Refining a nanobody against a phage head-tail adaptor

The starting design is a nanobody (VHH) set against a phage head-tail adaptor from a marine sediment metagenome, possibly just one domain of that protein. Nothing here is measured in a laboratory: both the structures and the effect of each change are computed.

Target: MGISTRFLNRDVEVKRLTYSGTPKKGVFGVVATFKGYLRPLTEVQASANGFQFGQGFSLLADESADIKESDEITIEGKKYKVQGVANHDRGGLQHKRAILSLPEKQ

Starting nanobody: QVQLVESGGGLVQAGGSLRLSCAASRSISSDEDIGWYRQAPGKQRELVADIDGDGSTYYADSVKGRFTIARDNAKNTAYLQMNSLKPEDTAVYYCNAARIGIGISELWGQGTQVTVSS

Modelled complex:
Amino acid sequence: MGISTRFLNRDVEVKRLTYSGTPKKGVFGVVATFKGYLRPLTEVQASANGFQFGQGFSLLADESADIKESDEITIEGKKYKVQGVANHDRGGLQHKRAILSLPEKQ
Amino acid sequence: QVQLVESGGGLVQAGGSLRLSCAASRSISSDEDIGWYRQAPGKQRELVADIDGDGSTYYADSVKGRFTIARDNAKNTAYLQMNSLKPEDTAVYYCNAARIGIGISELWGQGTQVTVSS
Repeated sequence: MGISTRFLNRDVEVKRLTYSGTPKKGVFGVVATFKGYLRPLTEVQASANGFQFGQGFSLLADESADIKESDEITIEGKKYKVQGVANHDRGGLQHKRAILSLPEKQ
Repeated sequence: QVQLVESGGGLVQAGGSLRLSCAASRSISSDEDIGWYRQAPGKQRELVADIDGDGSTYYADSVKGRFTIARDNAKNTAYLQMNSLKPEDTAVYYCNAARIGIGISELWGQGTQVTVSS
């Protein structure tokens, strides 16, 4: 049972490397879309996760959201890397929370 | 073992006010976000209000202007002041503390019932 979509107001697109076919071939592409709640990490939270302030974000999503560590996320045209995901399962109040970072410049 | 305990729920007439409290069994640190969630019968749970360690607040549109979240770190307590209550605010209200640092961990309370009669 997930969180109401009224609060989860950002469109999230997830890309991931997947393997399929015979022989197995890697394909990097969209695997999921869902609604999420995005907000920046505080300075203390960013530092605790090894980010400079302004480079880390928290994403709250429904328990059914297909999001995993190392995924590439697009929200409103900006790209993020998923640094970690936690599932929270307490008394039917399930959701996912992810830590995102902005990618380094290339 | 750290616990969160909600209190301050009850029965109130429409237009009335309640103040919910969320007491932690130990210090609530600045790397923790505190949130209030609610779940009405037959509905999905929803995030109502959130406050970070810097004191920045976020509210669901349905409660903005009526509810105020606050934290008192000296008392290891967070509050939800609910004004101008409506029957649609009837729900079990849950407190959540999310620590975001070297991973994510969360604590939940057991909930407190708020019933708003017309």

Numbering runs sequentially along each chain, without an antibody scheme. The nanobody's D33 in CDR1 and D50 in CDR2 form salt bridges with target R39. In CDR3, I100 and I104 lie against target I99 and nearby residues, while E106 pairs with target R97. Framework residues cover target F7 and L93. Each candidate carries swaps in the nanobody and is compared with the incumbent, the best design so far.

1. With Y58I in CDR2, the modelled interface improves. The tyrosine lay against target Y37 and R39; isoleucine keeps both and adds target F7, suggesting that a compact hydrophobic side chain suits this aromatic patch. The pose also shifts, giving binder D33 a salt bridge to target R97 at the expense of framework packing on target L93. This candidate becomes the incumbent.

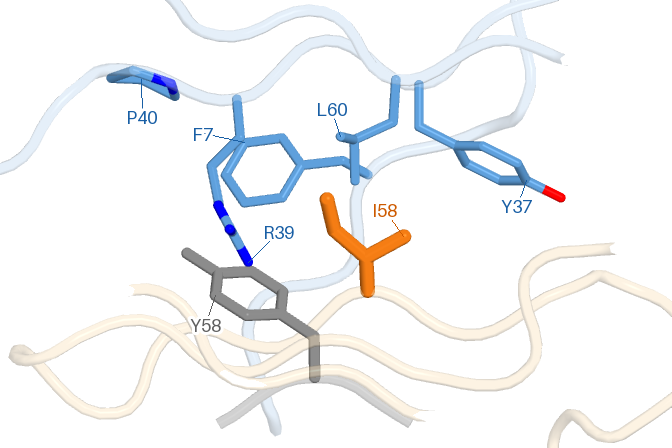
Y58I near target F7, Y37 and R39, with the old side chain gray, the new one orange and target residues blue. These views use one predicted model apiece and draw its polar contacts as dashes; the text goes by what most predictions agree on, which may be fewer bonds.

2. G53A, also in CDR2, is predicted to bind more weakly. Glycine and alanine alike only graze target T42, so the contacts do not explain the loss. The loop may need a backbone shape that glycine adopts more easily. The swap is dropped.

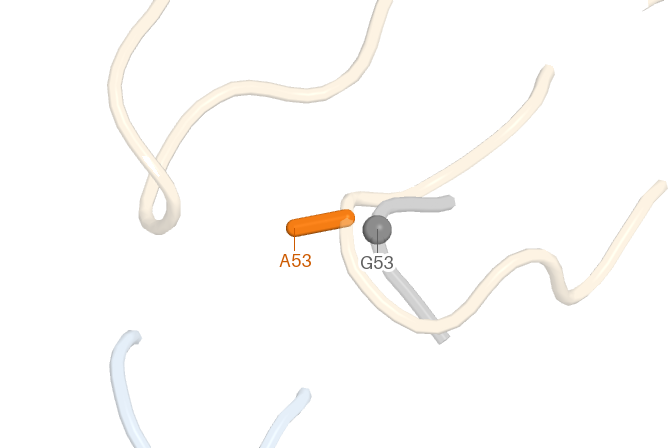
G53A, with no target residue near enough to draw.

3. Under D52F/I100L/E106T, the modelled interface deteriorates sharply, and no reliable pose emerges. In the incumbent, binder D52 and E106 form salt bridges with target R39 and R97 respectively, and I100 rests on target L41, Q45 and I99. Removing both acids may be costly, but the three effects cannot be separated. The incumbent stays.

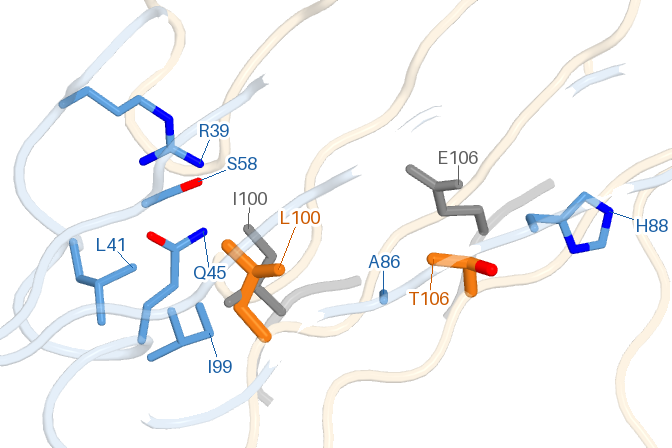
I100L and E106T among target R39, L41, Q45, H88 and I99.

4. I51Y/N96D/G101N is predicted to bind much more weakly, and its placement is uncertain. Binder I51 had only brushed target R39, whereas N96 hydrogen-bonded to target R97 and the G101 backbone to target N49. Any of the swaps could disturb the loops, and none is kept.

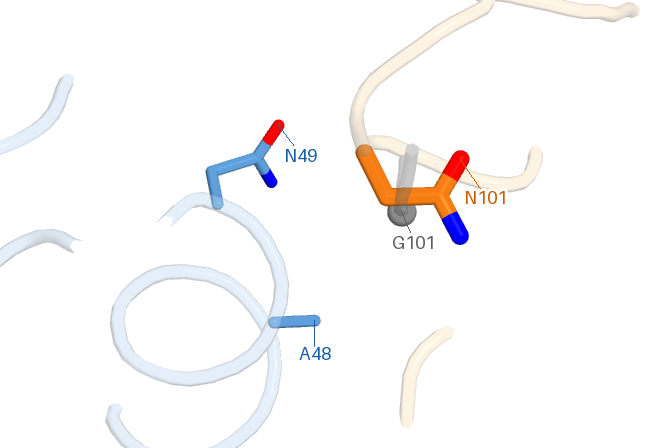
G101N beside target A48 and N49.

5. E32S/D52F/D54Q also brings a steep deterioration of the modelled interface, with no dependable pose. Binder E32 had little contact with target Q45, while D52 and D54 lay against target T42. D52F again removes the salt bridge to target R39; its recurrence makes it a suspect, though it is not tested alone. The incumbent stands.

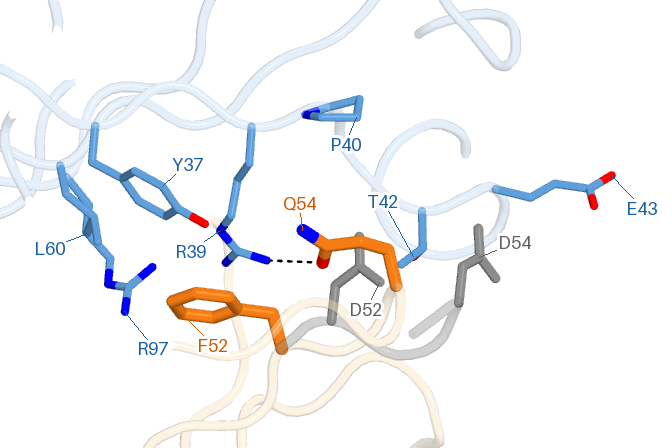
D52F and D54Q near target R39, P40, T42 and E43.

6. For S30K/A98I/I100T, predicted binding is far weaker and the complex cannot be modelled with confidence. Binder S30 was peripheral, but A98 sat against target R97 and I100 against target L41, Q45 and I99. Crowding at 98 and lost hydrophobic surface at 100 are both plausible causes. All three swaps are discarded.

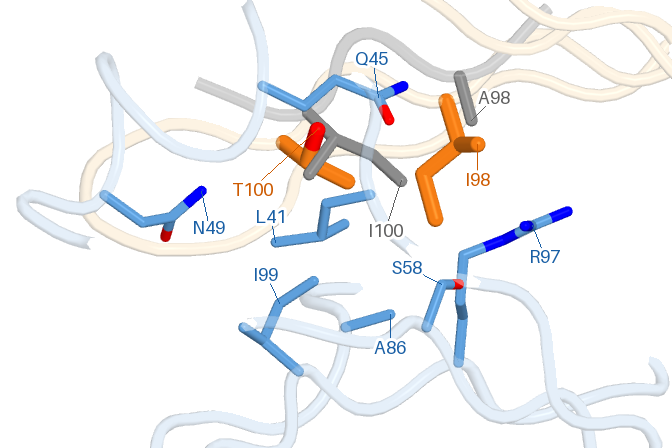
I100T and A98I near target L41, Q45, R97 and I99.

7. The modelled interface deteriorates with T57I/I100V. Binder position 57 in CDR2 makes only glancing contacts before and after. At 100, valine still meets target Q45 and I99 but no longer reaches L41. The shorter side chain probably fills this site less well, although T57I may contribute. Neither is retained.

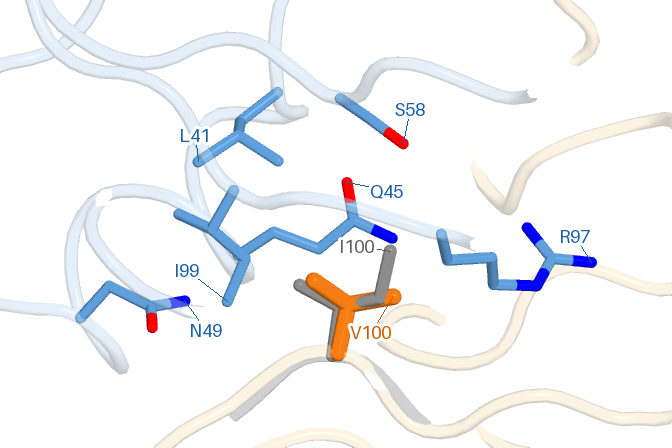
I100V facing target L41, Q45 and I99.

8. D52R/I100W/G101K is predicted to bind much more tightly, in a shifted pose. Binder R52 gives up the aspartate's salt bridge and brings a like charge near target R39, yet it packs against that arginine and T42 and hydrogen-bonds to target S58 and the P40 backbone. Those contacts may outweigh the repulsion.

The broad ring of binder W100 keeps target Q45 and I99 and, in place of L41, reaches S58 and R97. K101 makes only light contact; the backbone bond from that position to target N49 gives way to bonds from binder W100 and I102. Binder I102 also settles against target Q83 and I99, while D33 loses its bridge to target R97. No single swap can be credited, and all three enter the incumbent.

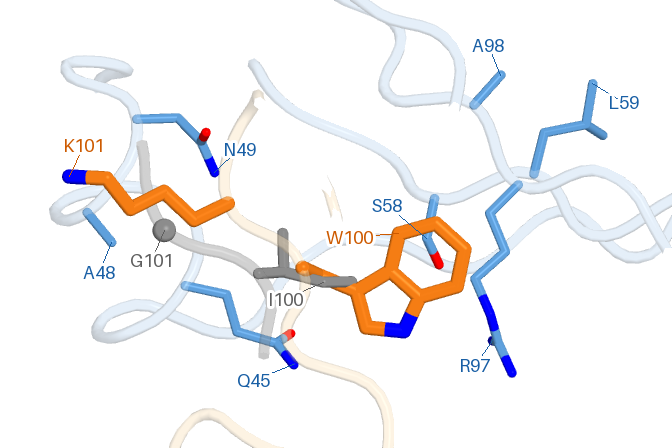
I100W and G101K near target Q45, A48, N49, S58 and R97.

9. D31L/Y59E improves the modelled interface. In CDR1, the aspartate touched target Q45; leucine preserves the backbone hydrogen bond there and spreads across V44, Q45 and A48, a helix face whose nonpolar side chains should suit it. Binder position 59 goes from no steady contact to grazing target F7, and framework A60 now packs on that ring. Leucine offers the clearer explanation, but the pair is tested, and carried forward, together.

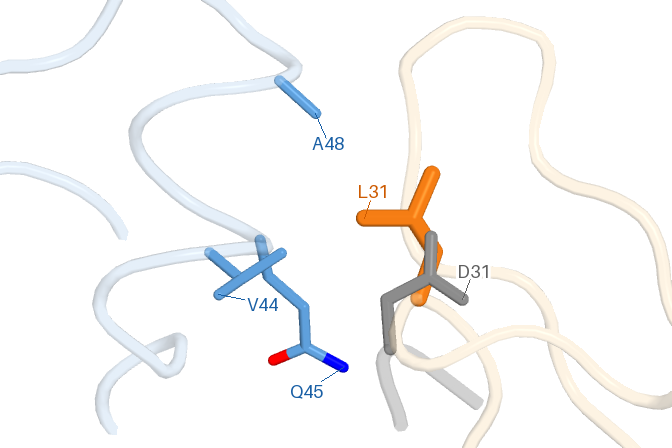
D31L against target V44, Q45 and A48.

10. I102E alone is predicted to bind far more weakly. The isoleucine in CDR3 packed against target N49, Q83 and I99. Glutamate keeps the backbone bond to N49 and adds one to target A48, but that packing disappears, as does framework packing on target F7. A charged side chain appears to be a poor substitute for hydrophobic cover here, so I102 remains.

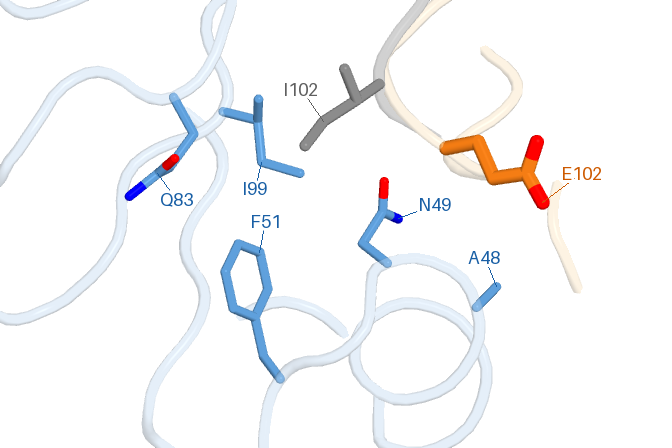
I102E near target A48, N49, F51, Q83 and I99.

11. With R52W/W100Y, the modelled interface deteriorates greatly. Binder W52 still lies on target R39 but loses T42 and the arginine's hydrogen bonds. In the incumbent, W100 now touches target L41 too; tyrosine keeps most of its contacts and hydrogen-bonds to target S58 and R97, but no longer packs on R97. Binder L31 also loses target Q45 and A48. The new bonds apparently cannot offset these losses, whichever swap causes them, and the incumbent holds.

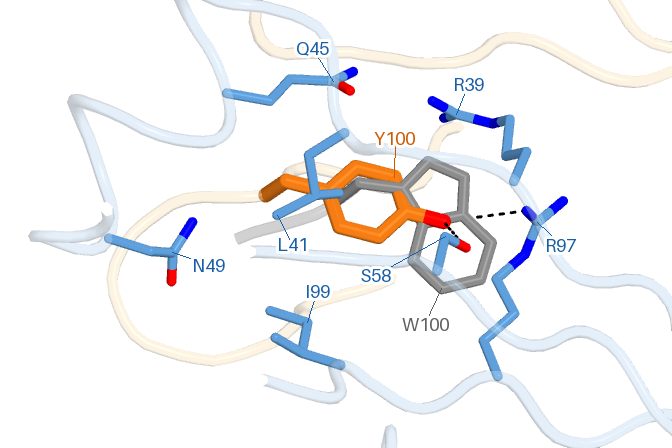
W100Y among target L41, Q45, N49, S58, R97 and I99.

12. D54L/W100T gives much weaker predicted binding and no trustworthy pose. Binder D54 had rested on target T42, while W100 spanned target L41, Q45, S58, R97 and I99. Threonine is probably too small to cover that surface, consistent with candidate 6, although other swaps accompany it both times. The pair is rejected.

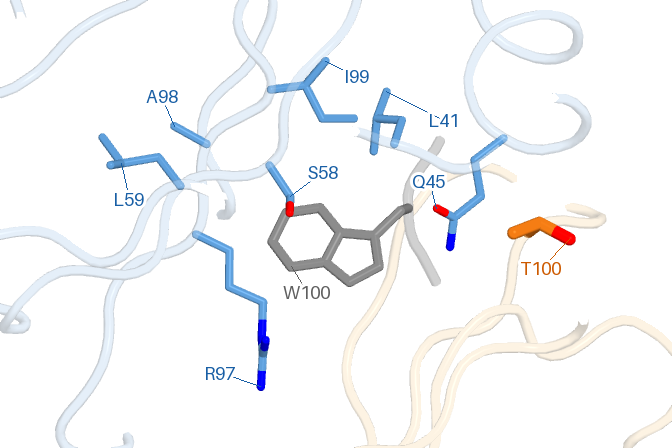
W100T, overlaid on the earlier design's pose, near target L41, Q45, S58, R97 and I99.

13. A98E in CDR3 causes a large deterioration of the modelled interface. Glutamate keeps alanine's packing on target R97 and adds a salt bridge, but binder Y37 and N96 lose their hydrogen bonds to that arginine. Framework contacts also rearrange near the target's N-terminus. The larger side chain seems to disrupt an already well-partnered R97, so alanine stays.

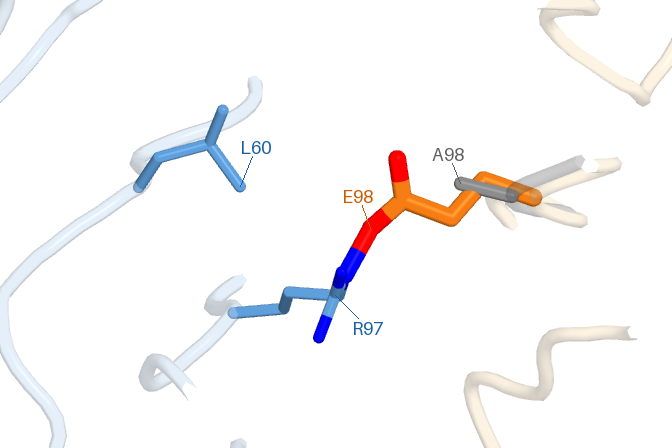
A98E beside target R97 and L60.

14. D54N/S56Q/E59I leaves the modelled interface essentially unchanged. Binder N54 lies against target T42 as the aspartate did, while positions 56 and 59 lose their faint contacts with target R39 and F7 respectively. These CDR2 positions seem to tolerate some variation, but the incumbent is retained.

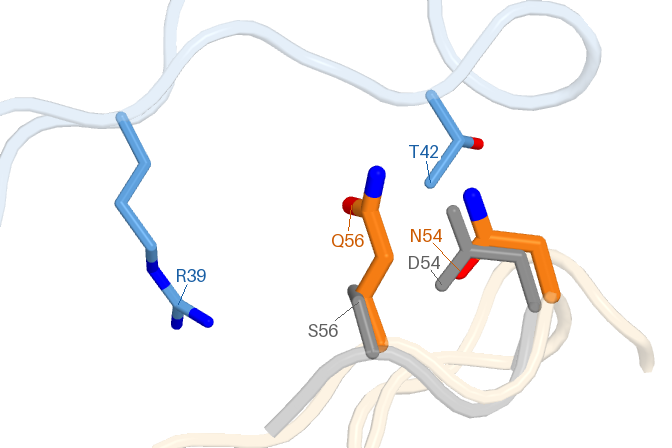
D54N and S56Q near target R39 and T42.

15. After I104S, the nanobody is predicted to bind more weakly. The CDR3 isoleucine covered target V85, A86, R97, A98 and I99, whereas serine scarcely reaches A86. A small polar side chain presumably leaves this largely hydrophobic surface uncovered. I104 is kept.

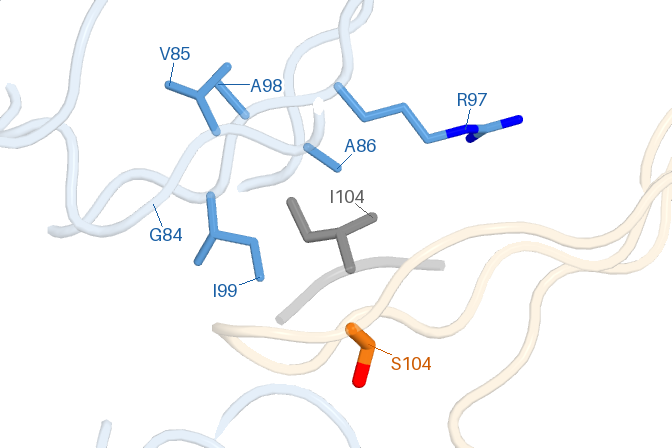
I104S over target V85, A86, R97, A98 and I99.

16. S30F makes no appreciable difference to predicted binding. Serine and phenylalanine both merely skim target V44 and Q45 from CDR1, so the added ring appears to find little to pack against. The incumbent is unchanged.

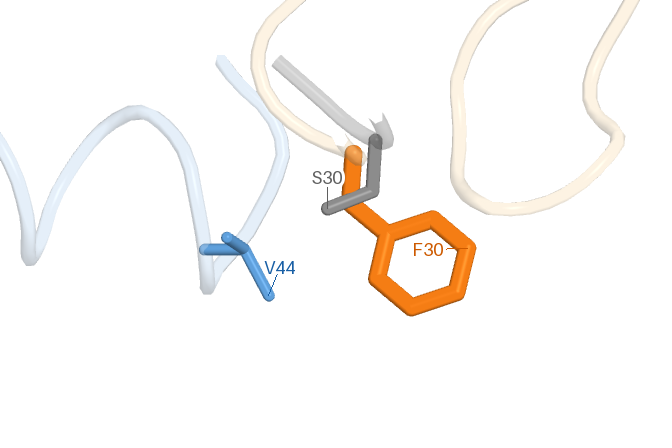
S30F near target V44.

The best design overall is candidate 9, carrying D31L/D52R/Y58I/Y59E/I100W/G101K. Its interface is modelled with confidence, and it is predicted to bind much more tightly than the starting nanobody.

Final nanobody: QVQLVESGGGLVQAGGSLRLSCAASRSISSLEDIGWYRQAPGKQRELVADIRGDGSTIEADSVKGRFTIARDNAKNTAYLQMNSLKPEDTAVYYCNAARWKIGISELWGQGTQVTVSS

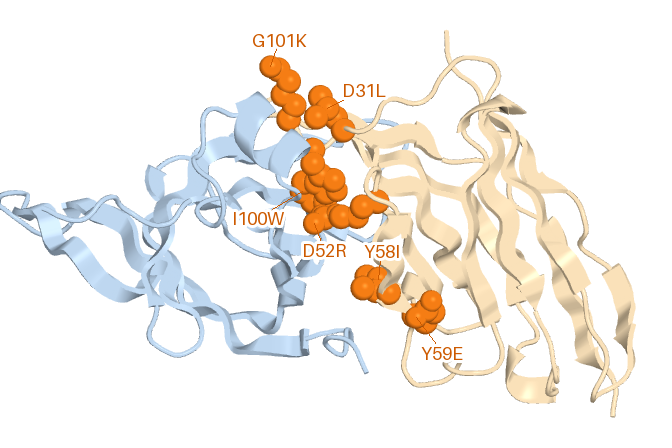
The final complex, with the target pale blue, the binder pale orange and side chains that differ from the start as orange spheres.

For this target, the predictions favor hydrophobic CDR3 side chains around target I99: tryptophan at binder position 100, flanked by isoleucines at 102 and 104, with backbone hydrogen bonds to target N49. They also favor isoleucine at binder 58 against target F7 and Y37, and leucine at binder 31 along the helix bearing V44 and A48. The support for 58, 102 and 104 comes from single swaps; that for 31 and 100 comes only from combinations.

The target's arginines organize much of the polar interface. In the best model, target R39 pairs with binder D33 and D50, while binder R52 lies alongside it and hydrogen-bonds to neighboring target residues. Target R97 is held by binder Y37, N96 and E106, with a small alanine at 98 beside it.

The predictions argue against glutamate at binder 98 or 102, serine at 104 and alanine in place of G53. Less directly, they disfavor aromatic rings at 52 and side chains smaller than tryptophan at 100. Binder positions 30, 54, 56 and 59 allow some variation. An added salt bridge or hydrogen bond is not favored when it comes at the cost of established packing and bonding.